Changing a nanobody against a helix-turn-helix XRE-family like protein

Target, a helix-turn-helix XRE-family like protein: MNKRKSCVTYLYQDSLARRMKELGVSRSELATMTGLSPCTILTACNGRPVSVRTIAKILEHLQVDPSEEDDYWGIDPV

Starting nanobody, numbered sequentially along the chain: QVKLEESGGGSVQAGGSLRLSCAASGHYIRVFSVGWFRQVPGKEREGVARIIIGDGYTWYADSVRDRFTISQDNAKNTVYLQMNSLKLEDTAIYYCTLRVLTEENPSRPVRVWGQGTQVTVSS

Folding the sequences together gives this model.
């Protein structure tokens, strides 16, 4: 059950960059693969806040298994 | 501590159905996602399905797509895995898992695993 107070979530920049390099996927290709706007991809790649849904979409298209997701994202400590 | 209680496992003939349940108890701030993994002894654990809590965005492994459905019951704080059209290959130990924010570690989500429930499909 989620609390009413929202958390800010984000992808870890180093983890994301490493995975994209491993797969040879550019930011432009990632936007196409996920259907997310180029702006959203830029926000995500720069370690800025994005929703858990956006995180899940990106990691899915980078073939990150749900068991590995723990290494890719976190929350803003508020 | 957060604890998971899995139920609904058992034996069924091929073509049959089972529904697994996963209920979380204990102290936590927020659950981000719930998933199901399975493991055949001697093989690596594989992801089956996951749901993002709140907006309900789902993921399924290709091997179970269109046969399994993950869903949440907000009133009961419970997630279900409905498994239809079961095949011999679905025989495994099924584990529920959470990605959760706890008061002990409020700045970083942690992963909690259930103890597993056996699903056995026979011809």
């Amino acid at each position: 059950m989620n609390k009413r107070k929202s958390c800010v979530t984000y992808l870890y920049q180093d983890s994301l960059a490493r995975r994209m390099k491993e797969l040879g996927v550019s930011r432009s290709e990632l936007a196409t693969m996920t259907g997310l706007s180029p702006c959203t991809i830029l926000t995500a790649c720069n370690g800025r806040p994005v929703s858990v849904r956006t995180i899940a979409k990106i990691l899915e298209h980078l073939q990150v298994d749900p068991s590995e997701e723990d290494d890719y994202w976190g929350i803003d400590p508020v | 501590q957060v604890k998971l209680e899995e139920s609904g496992g058992g034996s069924v003939q091929a073509g049959g159905s089972l529904r697994l349940s996963c209920a979380a108890s204990g102290h936590y701030i927020r659950v981000f996602s719930v998933g199901w993994f399975r493991q055949v002894p001697g093989k690596e654990r594989e992801g089956v399905a996951r749901i993002i809590i709140g907006d309900g965005y789902t993921w399924y492994a290709d091997s179970v797509r269109d046969r399994f459905t993950i869903s949440q019951d907000n009133a009961k704080n419970t997630v279900y895995l409905q498994m239809n059209s079961l095949k011999l290959e679905d025989t495994a130990i099924y584990y529920c898992t959470l990605r959760v924010l706890t008061e002990e570690n409020p700045s970083r989500p942690v992963r909690v695993w259930g103890q597993g429930t056996q699903v056995t499909v026979s011809s």

The structures and binding effects described here are all computed predictions rather than measurements.

1. The first mutant has lysine in place of Gly54, phenylalanine in place of Arg99 and alanine in place of Arg108. Predicted binding is much weaker than for the starting nanobody, which remains the reference. No reliable pose emerges. In the reference, CDR3 residue Arg99 forms a salt bridge with target Asp70, lies against Trp73 and hydrogen-bonds to both backbones. Phenylalanine cannot make those polar bonds, a likelier cause than the other changes, at positions with little or no target contact.

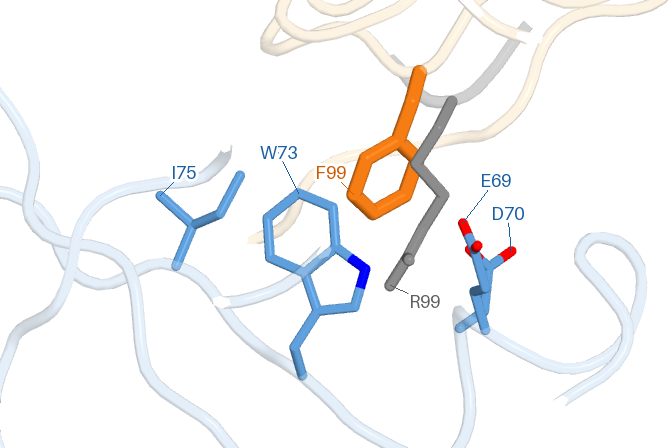
Phenylalanine in place of Arg99 near target Asp70 and Trp73, with the old side chain gray, the new one orange and target residues blue. Throughout, dashed lines are the polar contacts of just the one model drawn; some don't hold up in repeat predictions, and the text doesn't count them.

2. With phenylalanine in place of Ile52, lysine in place of Arg99 and leucine in place of Arg108, the predicted effect is strongly negative, and the reference stays. The model cannot settle on a complex. Ile52, in CDR2, rests against Val52 and Ala56 of a target helix, where a ring may be too bulky. Lysine keeps the charge of Arg99 but lacks its flat, multiply hydrogen-bonding tip. Either change could be responsible.

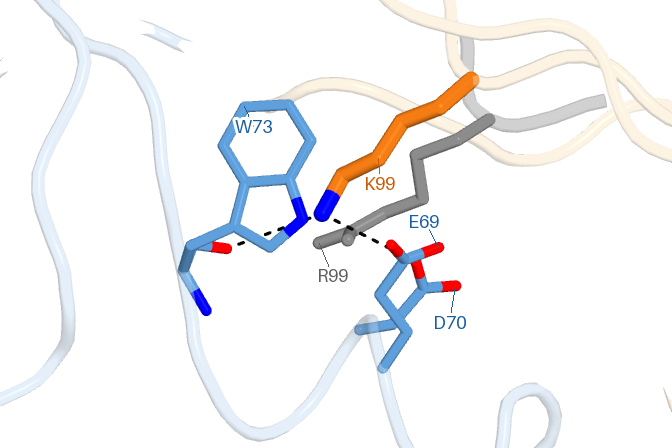
Lysine in place of Arg99, with target Glu69, Asp70 and Trp73.

3. Next come threonine in place of Leu101, leucine in place of Pro109 and isoleucine in place of Val110, all in CDR3. This mutant is predicted to bind more tightly and becomes the reference. Pro109 meets only target Ile75, whereas Leu109 also reaches Trp73, covering more of a hydrophobic strand. That plausibly outweighs Thr101's fainter contact with Ile75 and the loss of Arg99's hydrogen bond to the target's Asp70 backbone, though no change is tested alone. Position 110 has no steady contact with either side chain.

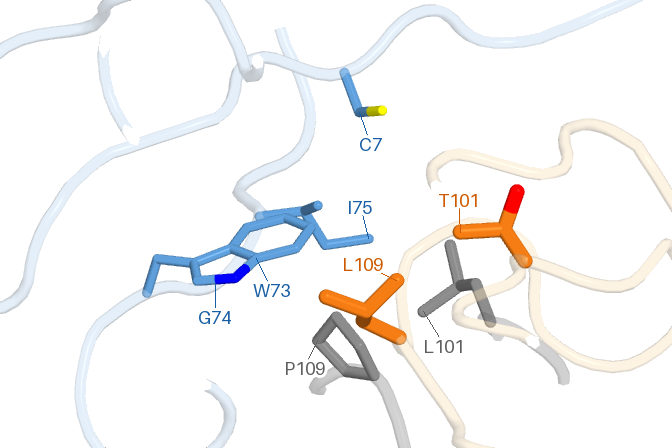
Leucine in place of Pro109 and threonine in place of Leu101, beside target Trp73, Gly74 and Ile75.

4. Glycine in place of Tyr28, valine in place of Ile52 and glycine in place of Ser107 are predicted to destabilize the complex greatly, so mutant 3 remains the reference. The shorter valine still meets the target's Val52 but no longer its Ala56. Ser107 sits against target Pro77, while glycine only grazes Pro77 and Ile75. Position 28 makes no lasting contact before or after. These modest losses do not readily explain so large a drop.

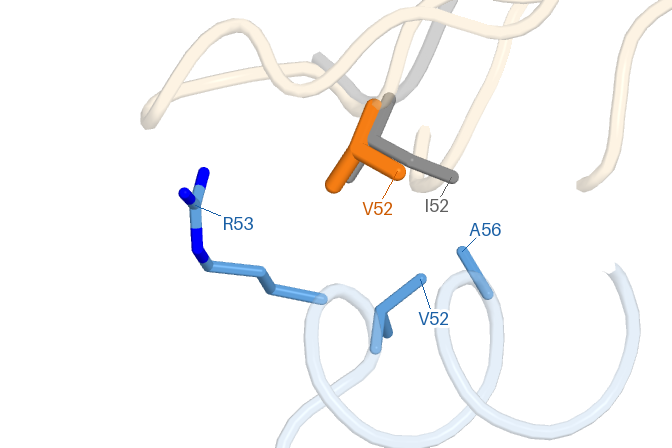
Valine in place of Ile52, facing target Val52, Arg53 and Ala56.

5. Given serine in place of Arg50, glutamate in place of Tyr57 and serine in place of Leu109, the modelled interaction gets much weaker, and the changes are dropped. There is no dependable pose to inspect. In the reference, Arg50 pairs with target Glu69, and Tyr57 in CDR2 lies along target Arg53, Ala56 and Lys57 while hydrogen-bonding to Glu60. Glutamate there could repel Glu60, and the serines can probably replace neither Arg50's salt bridge nor Leu109's hydrophobic cover.

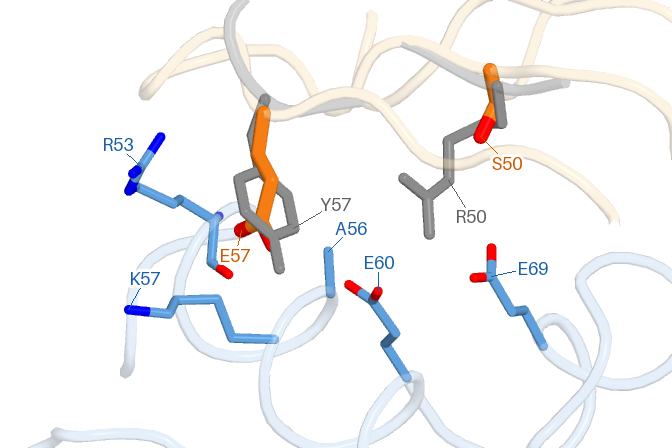
Glutamate in place of Tyr57 and serine in place of Arg50, overlaid on the earlier design's pose near target Lys57, Glu60 and Glu69.

6. This mutant carries aspartate in place of Arg50, leucine in place of Tyr57 and leucine in place of Arg111. It is predicted to bind far more weakly and is set aside. Its placement is uncertain, but the chemistry suggests a charge mismatch. Aspartate would face target Glu69 with a like charge, and Leu111 cannot keep the salt bridge from CDR3 to target Asp70. Leu57 also lacks a hydroxyl for target Glu60.

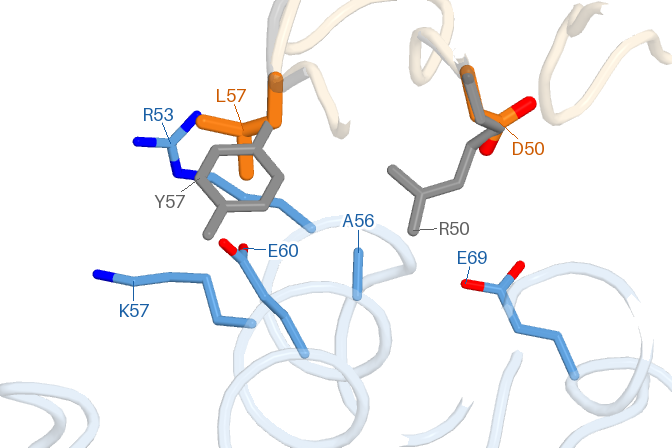
Leucine in place of Tyr57 and aspartate in place of Arg50, overlaid on the earlier design's pose near target Ala56, Glu60 and Glu69.

7. For leucine in place of Phe32, glutamate in place of Asp55 and phenylalanine in place of Tyr57, predicted binding is much weaker, leaving the reference unchanged. Conservative as the changes look, no convincing pose results. Phe32 in CDR1 nestles among target Cys7, Thr9, Val52, Trp73 and Ile75, a space leucine may fill poorly. Glutamate lengthens the side chain that pairs with target Arg53, and Phe57 cannot hydrogen-bond to target Glu60.

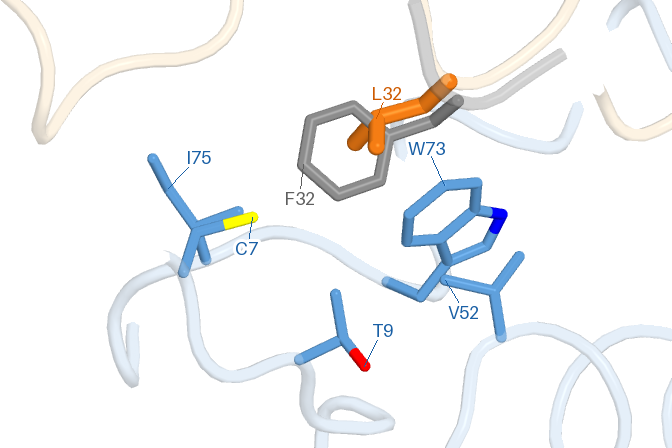
Leucine in place of Phe32, among target Cys7, Thr9, Val52, Trp73 and Ile75.

8. Here the changes are leucine in place of Ile52, glutamate in place of Arg99 and glycine in place of Arg111. The predicted effect is heavily negative, and none is kept. Both arginines form salt bridges with target Asp70 in the reference. Removing one and reversing the charge of the other may be why the model finds no trustworthy pose. Leucine's different branching could also fit less well against target Val52 and Ala56.

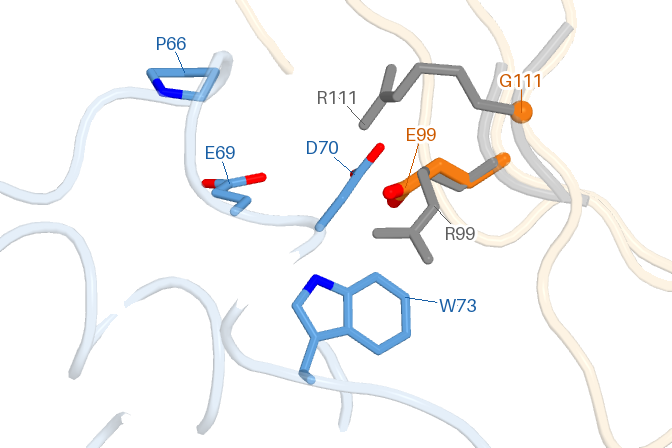
Glutamate in place of Arg99 and glycine in place of Arg111, overlaid on the earlier design's pose near target Glu69, Asp70 and Trp73.

9. With valine in place of Arg50, valine in place of Ile52 and serine in place of Tyr57, the modelled interaction gets far weaker, and mutant 3 is retained. The binding position is left unresolved. All these CDR2 side chains shrink, and Val50 has no charge to offer target Glu69. Serine has a hydroxyl, but is probably too short to reach target Glu60 or cover the helix as the tyrosine ring does.

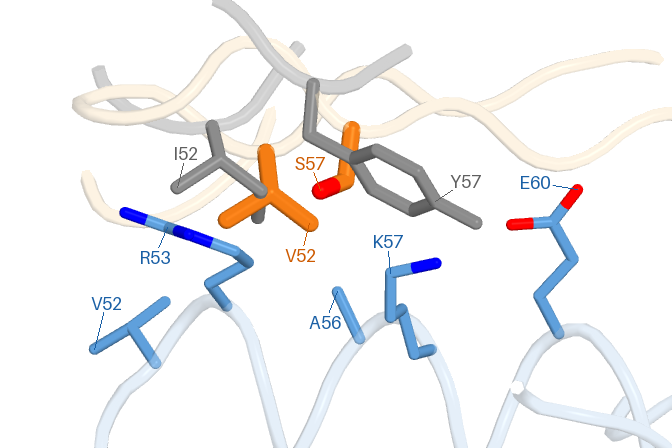
Serine in place of Tyr57 and valine in place of Ile52, along target Val52, Arg53, Ala56, Lys57 and Glu60.

10. Valine in place of Arg50, aspartate in place of Tyr57 and leucine in place of Trp59 are predicted to destabilize the complex severely, so the reference stands. No well-defined pose is available. Trp59 spans target Glu60 and Pro66, and a broad ring suits the flat face of a proline. Leucine offers less surface, while the other changes remove a positive charge and add a negative one near target Glu69 and Glu60.

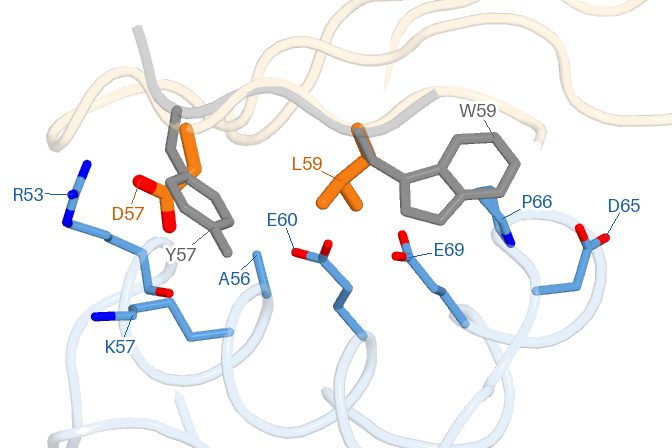
Aspartate in place of Tyr57 and leucine in place of Trp59, overlaid on the earlier design's pose near target Lys57, Glu60 and Pro66.

11. The next mutant has glutamine in place of Arg30, asparagine in place of Ser107 and tyrosine in place of Arg111. Predicted binding is much weaker, and it is discarded. The model cannot place it with confidence. In the reference, Arg30 only brushes target Val52 and Ser107 contacts target Pro77. The clearest chemical loss is Arg111's salt bridge to target Asp70, which neutral tyrosine cannot supply, although the other changes may contribute.

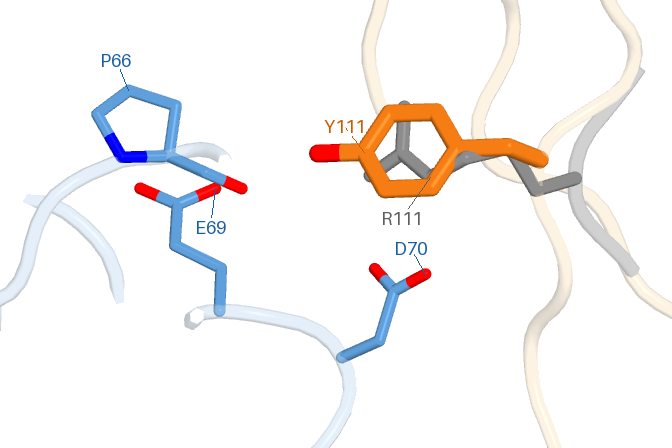
Tyrosine in place of Arg111, overlaid on the earlier design's pose near target Pro66, Glu69 and Asp70.

12. With threonine in place of Ser33, glycine in place of Asn105 and glycine in place of Ser107, the modelled interaction gets stronger, and this becomes the reference. Position 107 trades its contact with target Pro77 for a backbone hydrogen bond to Asp76. Thr33 and Gly105 lightly touch target Val52 and Ile75 respectively, where their predecessors had no steady contact. Elsewhere, Arg30 hydrogen-bonds to the target's Cys7 backbone, Arg50 gains a salt bridge with target Glu60, and Ile52 shifts from target Ala56 to Arg53. The glycines may let CDR3 settle differently, but Gly107 also appears in mutant 4, so its value may depend on its companions.

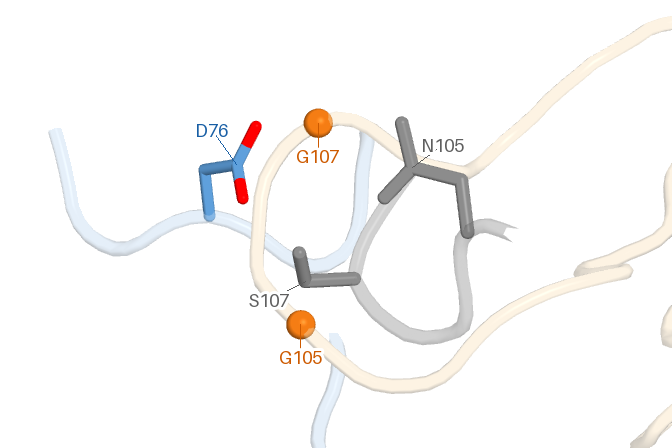
Glycine in place of both Ser107 and Asn105 near target Asp76, with the old binder overlaid on the new pose.

13. Arginine in place of Ile52, valine in place of Ile53 and leucine in place of Tyr57 give a mutant predicted to bind far more weakly. Mutant 12 stays the reference. No credible pose is found. Ile52 lies against target Val52 and Arg53, so arginine could bring both crowding and charge repulsion. Leu57 again forfeits the hydrogen bond to target Glu60. The nanobody's Ile53 has no steady target contact to lose.

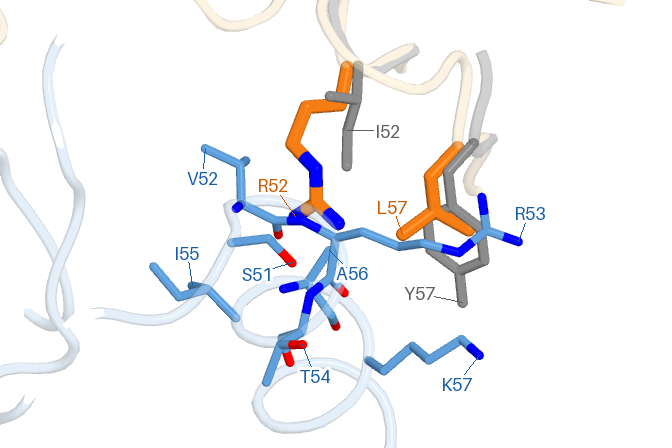
Arginine in place of Ile52 and leucine in place of Tyr57, overlaid on the earlier design's pose near target Val52, Arg53, Ala56 and Lys57.

14. For lysine in place of Trp59, phenylalanine in place of Leu109 and tyrosine in place of Arg111, the predicted effect is strongly negative, and the reference holds. Without a reliable pose, the causes are tentative. Lysine might pair with target Glu60 but gives up the ring against Pro66. Phenylalanine may not fit where Leu109 now lies across target Trp73, Gly74 and Ile75, and Tyr111 removes a salt bridge to target Asp70.

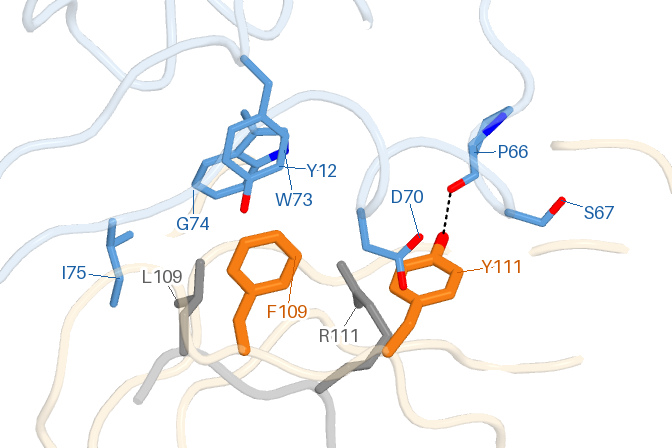
Phenylalanine in place of Leu109 and tyrosine in place of Arg111, near target Asp70, Trp73, Gly74 and Ile75.

15. This mutant has glycine in place of Tyr28, valine in place of Ile52 and glutamate in place of Gly54. It is predicted to bind more tightly and takes over as the reference. The new valine keeps contact with target Val52 but loses Arg53, and the nanobody's Phe32 gains contact with target Val52. Positions 28 and 54 make no steady contact, old or new, while Arg30 and Arg99 lose hydrogen bonds to the target backbone at Cys7 and Trp73 respectively. The contacts do not clearly explain the gain. Every change from mutant 4 is now present, so their effect seems to depend on the surrounding sequence.

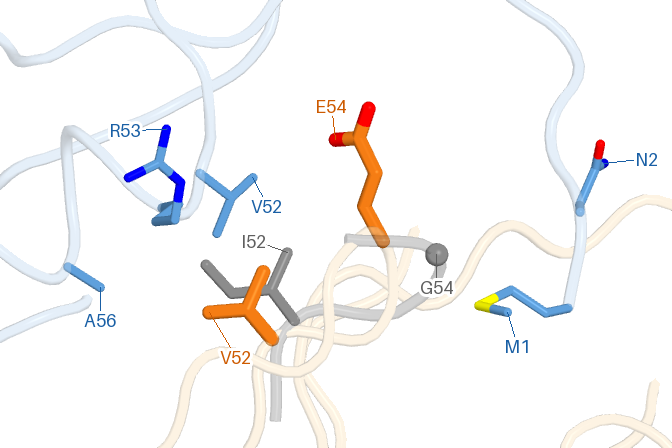
Valine in place of Ile52 and glutamate in place of Gly54, with target Val52, Arg53 and Ala56.

16. Leucine in place of Thr101, serine in place of Gly107 and proline in place of Leu109 restore starting residues in CDR3. Predicted binding is much weaker, so mutant 15 remains the reference. Pro109 keeps target Ile75 but loses Trp73 and Gly74, and Leu101 only skims target Cys7 and Ile75, the residue Thr101 sits against. Phe32 also loses target Val52 and Trp73. Ser107 regains target Pro77, and Arg30 and Arg99 gain hydrogen bonds to the target backbone at Lys5 and Trp73, but these apparently cannot offset the thinner hydrophobic packing.

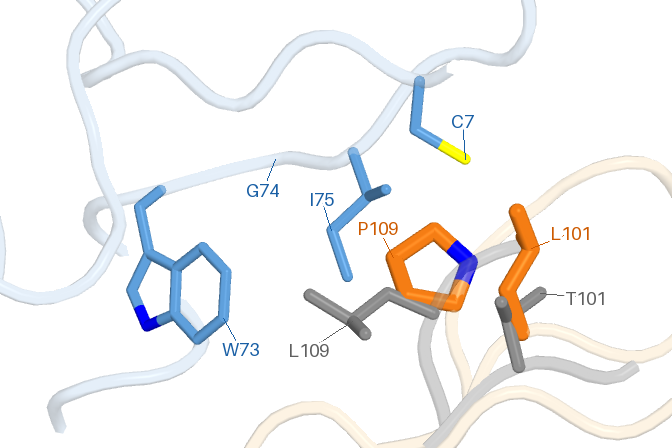
Proline in place of Leu109 and leucine in place of Thr101, beside target Cys7, Trp73, Gly74 and Ile75.

17. With phenylalanine in place of Tyr57, isoleucine in place of Leu109 and lysine in place of Arg111, the modelled interaction gets far weaker, and the changes are not kept. These close substitutes yield no dependable pose. Phenylalanine lacks the hydroxyl for target Glu60, isoleucine branches differently over target Trp73 to Ile75, and lysine may pair less well with target Asp70. Which matters most is unresolved.

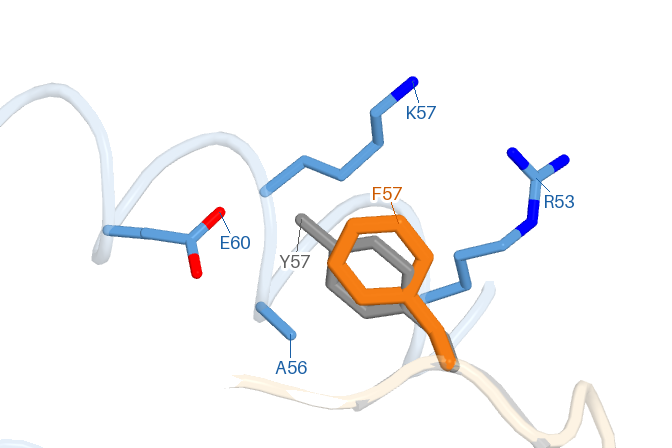
Phenylalanine in place of Tyr57, overlaid on the earlier design's pose near target Arg53, Ala56, Lys57 and Glu60.

The best design is mutant 15, which also carries the changes from mutants 3 and 12. Its modelled interface is confident, and its predicted binding is much stronger than the starting nanobody's.

Final sequence: QVKLEESGGGSVQAGGSLRLSCAASGHGIRVFTVGWFRQVPGKEREGVARIVIEDGYTWYADSVRDRFTISQDNAKNTVYLQMNSLKLEDTAIYYCTLRVTTEEGPGRLIRVWGQGTQVTVSS

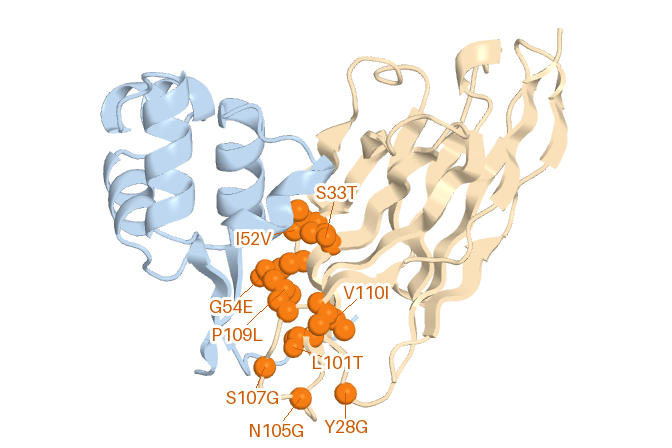
The whole final complex, with the target pale blue, the nanobody pale orange and side chains that differ from the start as orange spheres.

For this target, the predictions favor hydrophobic cover over the Trp73 to Ile75 strand, supplied by the nanobody's Phe32 and Leu109, with Thr101 alongside. They favor arginines at 99 and 111 to pair with target Asp70. On the target's Val52 to Glu60 helix, they favor a compact hydrophobic residue at nanobody position 52, Asp55 opposite Arg53, and Tyr57 with both its ring and its hydroxyl for Glu60. Trp59 and framework Phe37 provide aromatic surfaces against target Pro66, and Arg30 bonds to the target's Arg4 backbone. Glycines at 105 and 107 accompany a predicted gain. Arg50 is worth keeping, since every mutant replacing it fares badly, although it is not among the final model's main contacts.

The predictions disfavor acidic side chains facing target Glu60, Glu69 or Asp70, large residues at nanobody position 52, and smaller replacements for the interface aromatics. Even close substitutes for Tyr57, Arg99 and Arg111 appear only in mutants predicted to bind much more weakly. Because the changes always come in groups, these preferences are inferences about combinations more than proven effects of single residues.